Nanobody replacements against an antibiotic biosynthesis monooxygenase

The target is an antibiotic biosynthesis monooxygenase from Actinomycetota.

Target sequence: MLIVAGHLVLDPEDRDAHIVASTAAVRLARQAPGCLDFAVSADPVDLTRVNVFERWARAEDLDAFRATSGDPDDEPVDFSRIRHFEIEQYSIQDRSQRR

Starting nanobody, numbered sequentially along the chain: QVQLQESGGGLVQAGGSLRLSCAASGRDFSRLHIGWFRQAPGKEREFVAAVAGGNGSTYYADSVKGRFTISRDNAKNTVFLQMNSLKPEDTAVYYCAGAGSNNIYPPEDSMVYWGKGTQVTVSS

Here is the predicted structure of the unmutated complex.
């Protein structure tokens, strides 16, 4: 099982537009095989920060999703508005195997 | 499936310039996020620059901002990396990589298509 988690930093005037532009990808991710959770959220304290959390059953499910593009009518997010990001991928065991 | 092929690497003196090309095969090139990564001997691969599918927006690593420019030509299914003011520290194998447009951040570890790399060597 994989966790993908971290954050993006944008200018405060661009932060919410990034979340809105992410909406189509979030809907598709939540319907994708092996996606257990997928969230893109405004930080409640820091107006520059977008929090990212993903949980995937298998690495190949995540790779398959990352190969996909959405509806041609949907625009991708604007990379030039991101000042930086820190997002990491963690391999974890489910709770039944932690012992 | 998407295949990526880099070209344009070589030997250049410090302060010089090179232009790398990444030719893509397959449909939907205009909707792929394409990025450049590099790996120096004994170091981990690092992100250099990315250009988004669709809107063509760009993102650069801090170490290359102002010196490198990424661009795309969707009619030719090609992405370019213009490298100016090259330093010996830029010596590496440069890889072109791609991912679908459902990716919402510049992908360092999220790339799923990889080229074989092209060597760039910057001599002092």
């Amino acid at each position: 099982m994989l966790i993908v988690a971290g954050h993006l930093v944008l200018d405060p005037e661009d932060r919410d537009a990034h979340i809105v532009a992410s909406t189509a990808a979030v809907r598709l991710a939540r319907q994708a095989p092996g996606c257990l959770d997928f969230a893109v959220s405004a930080d409640p304290v820091d107006l520059t920060r977008v929090n990212v959390f993903e949980r995937w059953a298998r690495a190949e499910d995540l790779d398959a999703f990352r190969a996909t593009s959405g509806d041609p009518d949907d625009e991708p997010v604007d990379f030039s508005r991101i000042r930086h990001f820190e997002i990491e991928q963690y391999s974890i065991q489910d709770r039944s195997q932690r012992r | 499936q998407v295949q990526l092929q880099e070209s344009g690497g070589g030997l250049v003196q410090a302060g010089g310039s090179l232009r790398l090309s990444c030719a893509a095969s397959g449909r939907d090139f205009s909707r792929l996020h394409i990025g450049w990564f590099r790996q120096a001997p004994g170091k981990e691969r690092e992100f250099v620059a990315a250009v988004a599918g669709g809107n063509g927006s760009t993102y650069y690593a801090d170490s290359v901002k102002g010196r490198f420019t990424i661009s795309r030509d969707n009619a030719k299914n090609t992405v370019f990396l213009q490298m100016n003011s090259l330093k010996p520290e830029d010596t590496a194998v440069y890889y072109c990589a791609g991912a679908g447009s459902n990716n919402i951040y510049p992908p360092e570890d999220s790339m799923v298509y990889w080229g074989k790399g092209t060597q760039v060597t910057v001599s002092s």

All structures and binding changes here are computed predictions, and none has been checked by experiment.

1. Problem: What does S110A/M111K, in the binder's CDR3, do to the starting design? Solution: Predicted affinity is far lower. Beforehand, binder Ser110 rests against target Arg66, while Met111 has no steady partner. The variant yields no reliable model of the complex, so its contacts cannot explain the loss or separate the two replacements. The starting design remains the template, the best design so far.

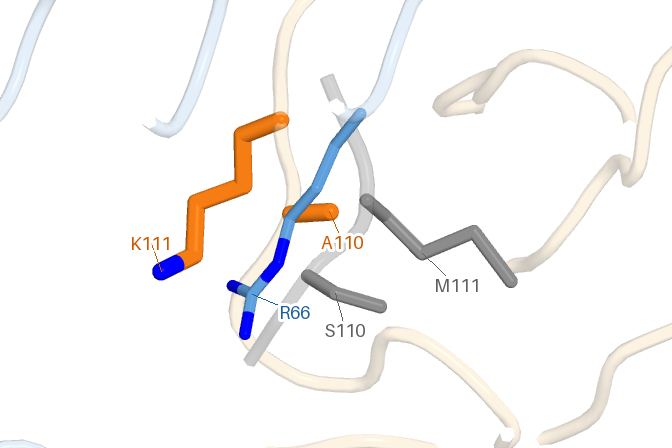
S110A/M111K beside target Arg66, with old side chains in gray, new ones in orange and target residues in blue. Throughout, dashed lines are the polar contacts of just the one model drawn; only those that persist from model to model count as bonds in the text.

2. Problem: How does P106V in CDR3 fare? Solution: It is predicted to boost binding. The binder's proline touches target Phe79, Ile82 and Phe85, whereas valine keeps only Phe79, and binder Tyr105 loses target Leu8. These contacts do not explain the gain, though removing the proline ring may let the loop settle more comfortably. Val106 enters the template.

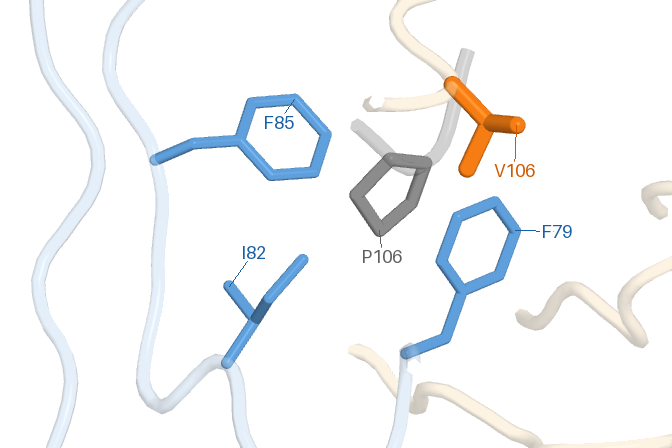
P106V with target Phe79, Ile82 and Phe85.

3. Problem: What happens with I104L, also in CDR3? Solution: The variant is expected to be a stronger binder. Leucine retains target Ser22 and Val77 and exchanges Val40 for Ala25 and Phe38. Binder Tyr105 regains target Leu8, while binder Asn102 loses a hydrogen bond to the target's Thr68 backbone. Leucine branches farther from the backbone than isoleucine, which probably suits this largely nonpolar pocket. Leu104 is carried forward.

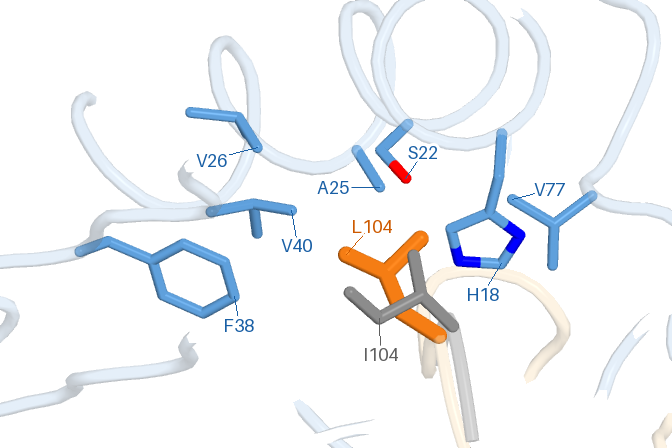
I104L among target Ser22, Ala25, Phe38, Val40 and Val77.

4. Problem: What is the effect of S57E in CDR2? Solution: It is predicted to diminish binding sharply. The binder's serine lies against target Asp78 and Phe79 and hydrogen-bonds to the Phe79 backbone. Glutamate gives this up and brings a negative charge near Asp78. Binder Asn55 and Thr58 also lose hydrogen bonds to target Val77 and Ser80, respectively. Repulsion and extra bulk plausibly unsettle this stretch, and the template keeps Ser57.

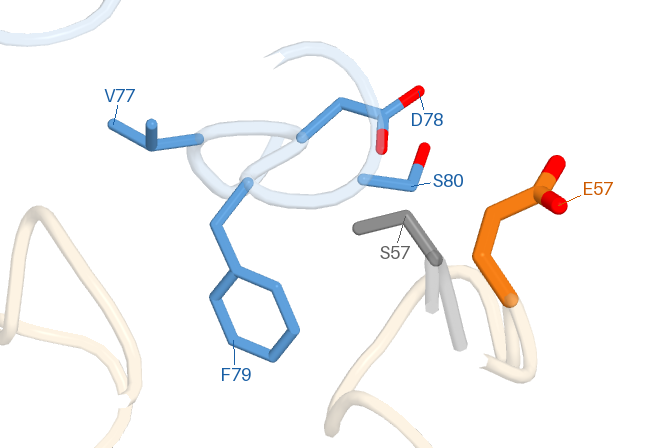
S57E near target Val77, Asp78, Phe79 and Ser80.

5. Problem: How does binding respond to S110Q in CDR3? Solution: Predicted affinity is lower. Glutamine touches target Arg66 just as serine does, but binder Leu104 loses target Phe38 and Val77. The longer side chain may shift the loop and loosen that pocket. The template is unchanged.

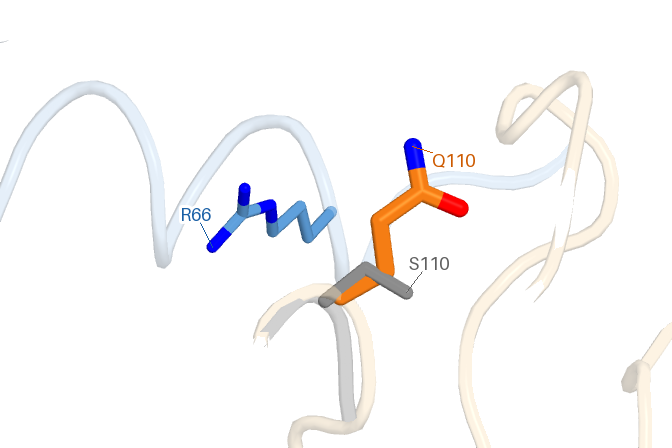
S110Q next to target Arg66.

6. Problem: What comes of G54A in CDR2? Solution: Predicted binding is about the same. The binder's glycine only grazes target Pro76, and alanine's methyl group makes fuller contact, while binder Tyr59 loses target His84. The small gain and loss may cancel. Gly54 stays.

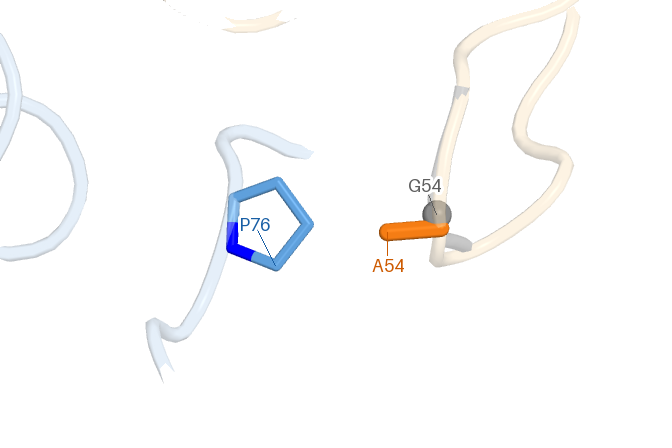
G54A beside target Pro76.

7. Problem: What does D28A do in CDR1? Solution: Expected affinity is essentially unchanged. Neither aspartate nor alanine at this binder position has a lasting contact with the target, which probably explains why removing the charge matters so little. The template retains Asp28.

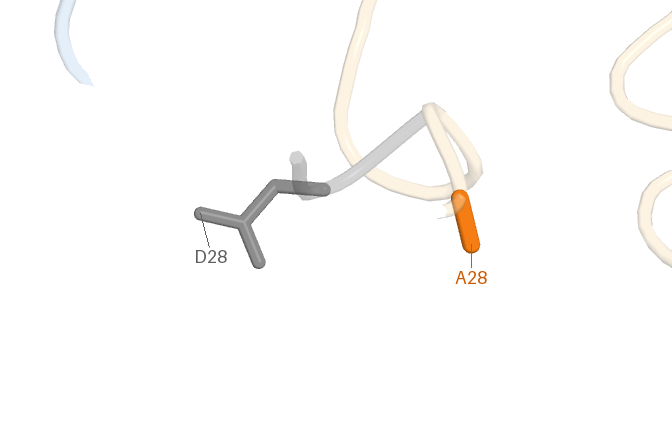
D28A, with the old binder laid onto the new pose and no target residue close enough to draw.

8. Problem: How does S101P in CDR3 compare with the template? Solution: A weaker binder is expected. Binder Ser101 hydrogen-bonds with target Thr68, Ser69 and Gly70, largely through backbone atoms. Proline still touches Ser69 but makes none of these bonds, and neighboring binder Asn102 loses its bonds to Thr68. Proline lacks both a backbone NH and a hydroxyl, so it likely cannot sustain this network. Ser101 is kept.

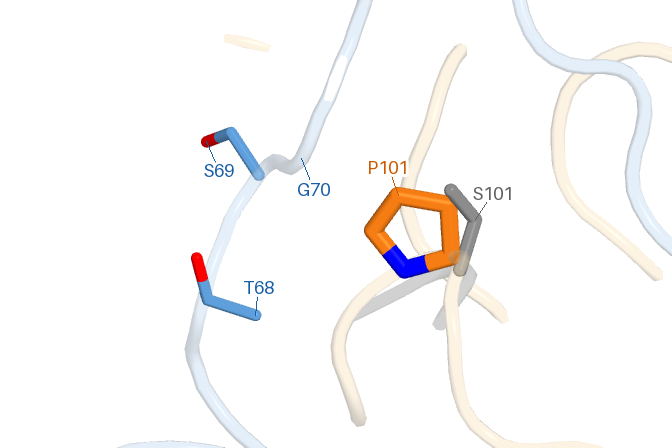
S101P against target Thr68, Ser69 and Gly70.

9. Problem: What follows from S101T/P107T in CDR3? Solution: The pair is predicted to boost binding. Binder Thr101 preserves serine's hydrogen bonds to target Thr68, Ser69 and Gly70, and Thr107 meets target Phe85 as proline did. Binder Ala50 gains contact with target Phe79, while Tyr105 loses target Leu8 and Val52. Such similar contacts leave the gain unexplained, and neither replacement can be credited alone. Both join the template.

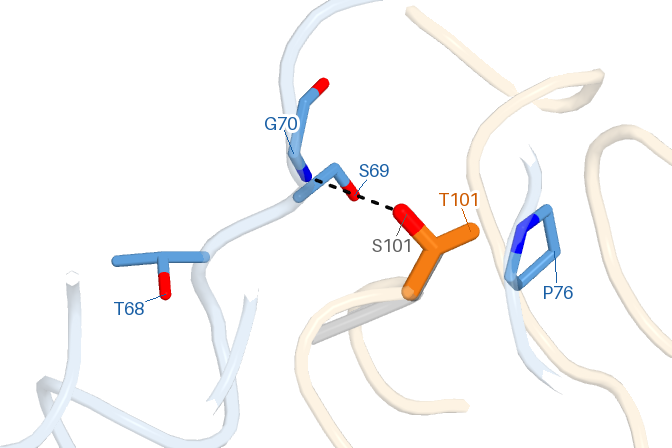
S101T with target Thr68, Ser69, Gly70 and Pro76.

10. Problem: What is the result of N103Y in CDR3? Solution: It is predicted to diminish binding. The binder's asparagine touches target Arg66 and hydrogen-bonds to its backbone. Tyrosine reaches farther, bonding with target Glu54 and Arg66 and touching Phe65. However, binder Leu104 loses target Phe38 and Val77, and binder Thr101 sits less closely against target Ser69. The large ring seems to win its contacts at its neighbors' expense. Asn103 remains.

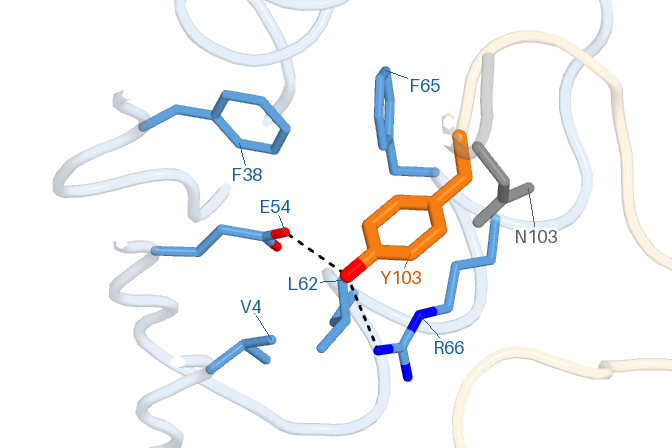
N103Y among target Phe38, Glu54, Phe65 and Arg66.

11. Problem: What does S110A do on its own? Solution: No appreciable change in binding is predicted. Alanine only brushes target Arg66, so the binder's serine contact appears dispensable, with small shifts elsewhere roughly balancing. This points to M111K, or the combination, as the trouble in trial 1, although the template has changed since then. Ser110 stays.

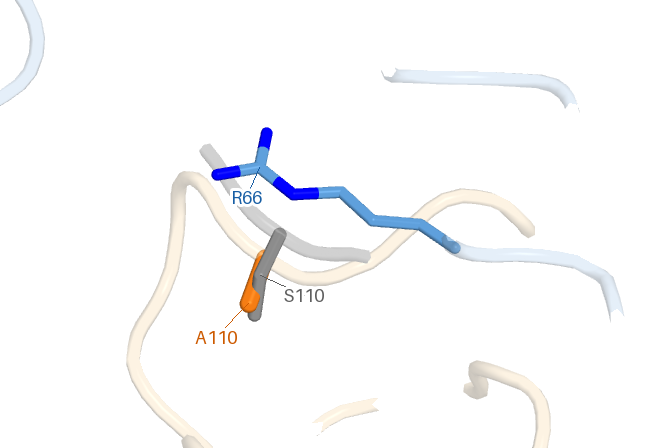
S110A beside target Arg66.

12. Problem: How does Y59G/G100K, spanning CDR2 and CDR3, fare? Solution: The variant is expected to be a much weaker binder. Binder Tyr59 covers target Ile82, His84 and Phe85, whereas glycine merely skims Phe79. Binder Lys100 trades glycine's backbone bond with target Arg66 for contacts with Ala67 and Thr68, and binder Thr101 loses its backbone bonds to target Thr68 and Ser69. Lost nonpolar contact and a disturbed loop could each contribute. Neither replacement is adopted.

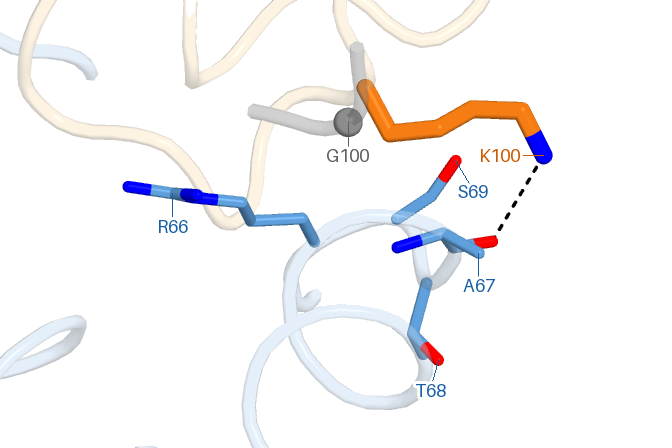
G100K near target Arg66, Ala67, Thr68 and Ser69.

13. Problem: What happens with S57G/Y105P, in the same two loops? Solution: Predicted affinity falls steeply. Binder Gly57 lacks serine's hydrogen bond to target Phe79 and hardly reaches Asp78 or Phe79. Binder Pro105 keeps tyrosine's contact with target Ile87 but loses its bond to Glu54. Binder Asn55 and Asn103 also lose bonds to the backbone of target Pro76 and Arg66, respectively. Both loops appear loosened, but the blame cannot be divided. The template stands.

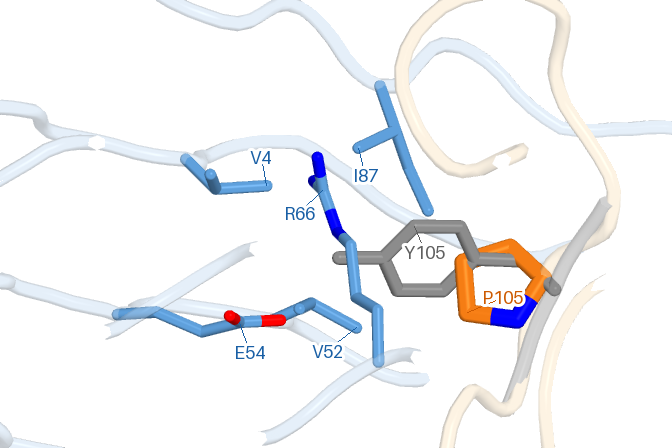
Y105P with target Val52, Glu54, Arg66 and Ile87.

14. Problem: What is the effect of Y59I in CDR2? Solution: Binding is predicted to stay about level. Isoleucine keeps target Ile82 and Phe85 and swaps His84 for Phe79, while binder Ala50, Leu104 and Thr107 each shed a contact. A sizable hydrophobic side chain apparently suffices here, even without an aromatic ring. The template keeps Tyr59.

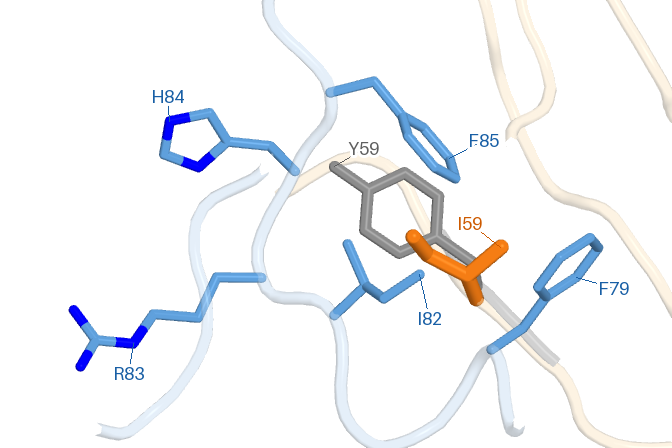
Y59I against target Phe79, Ile82, His84 and Phe85.

15. Problem: What does the charge reversal R31E do in CDR1? Solution: Predicted affinity hardly moves. Arginine's hydrogen bonds to the backbone of target Gly70 and Asp71 disappear, as does binder Leu104's contact with target Val77. The binder's backbone bond from position 31 to target Ser69 survives, suggesting that the side chain contributes little. Arg31 is retained.

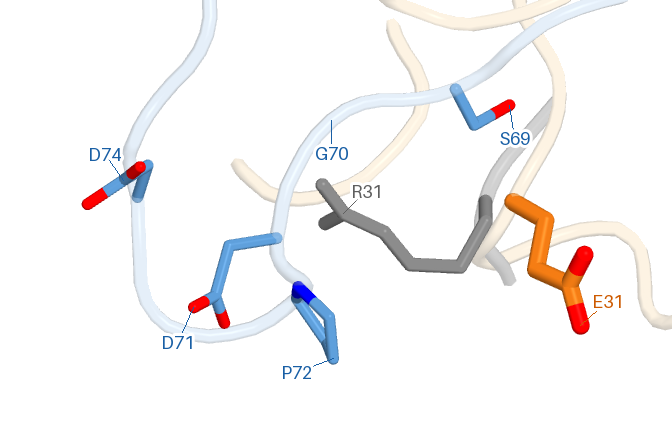
R31E near target Ser69, Gly70 and Asp71.

16. Problem: How does R31S compare? Solution: The variant is expected to bind about as well as the template. Serine also keeps the backbone bond to target Ser69 without bonding to Gly70 or Asp71, so length seems to matter as little as charge. The template is unchanged.

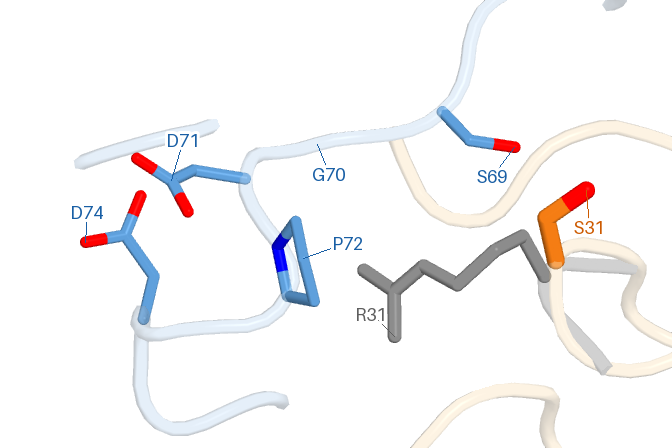
R31S near target Ser69, Gly70 and Asp71.

17. Problem: What about R31N? Solution: Predicted binding is again similar. Asparagine retains only the backbone bond to target Ser69. Arginine's extra bonds may do little more than replace bonds to water. Arg31 stays.

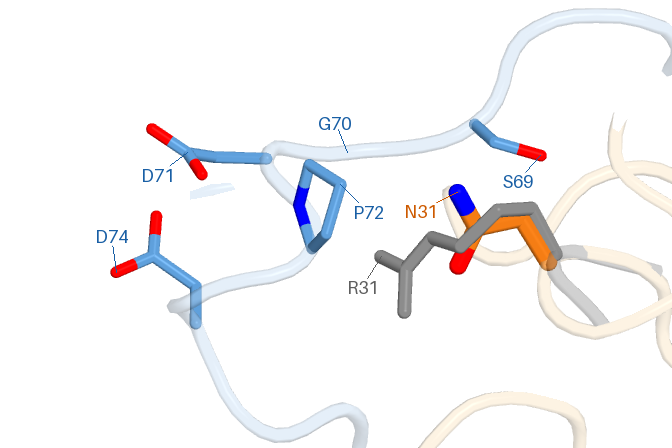
R31N near target Ser69, Gly70 and Asp71.

The best design overall is the template from trial 9, carrying S101T/I104L/P106V/P107T. Its modelled interface is confident, and its predicted affinity is far higher than the starting design's.

Final sequence: QVQLQESGGGLVQAGGSLRLSCAASGRDFSRLHIGWFRQAPGKEREFVAAVAGGNGSTYYADSVKGRFTISRDNAKNTVFLQMNSLKPEDTAVYYCAGAGTNNLYVTEDSMVYWGKGTQVTVSS

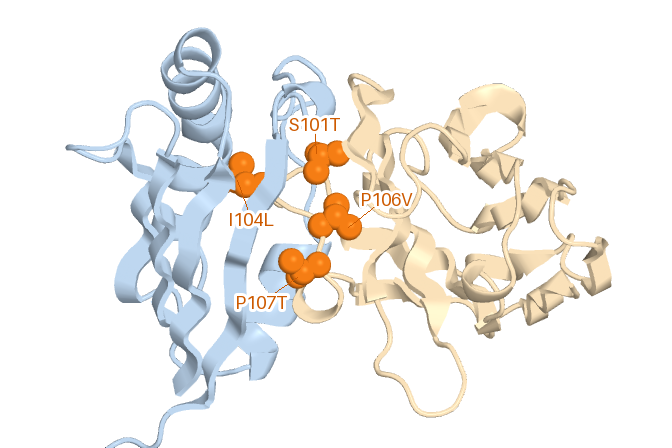
The final complex, with the target in pale blue, the binder in pale orange and the side chains that differ from the start as orange spheres.

For this target, the predictions favor a CDR3 that combines hydrogen bonding with a close nonpolar fit. Binder positions 100 to 103 follow target Arg66 to Gly70, with glycine at 100, a small hydroxyl side chain at 101 and asparagines at 102 and 103. Leucine at 104 suits the pocket of target Ser22, Ala25, Phe38 and Val77. Binder Tyr105 reaches target Glu54 and Ile87, while Val106 and Thr107 meet target Phe79 and Phe85. In CDR2, the predictions favor serine at 57 for the target's Phe79 backbone, and tyrosine or isoleucine at 59 over target Ile82 and Phe85. Binder positions 28, 31 and 54 tolerate the replacements tried.

The predictions disfavor a negative charge at binder position 57, proline at 101, and larger side chains such as tyrosine at 103 or glutamine at 110. S110A/M111K, Y59G/G100K and S57G/Y105P are strongly disfavored as pairs. Added contacts appear to be of little use when they cost the neighboring hydrogen bonds or the fit of binder Leu104.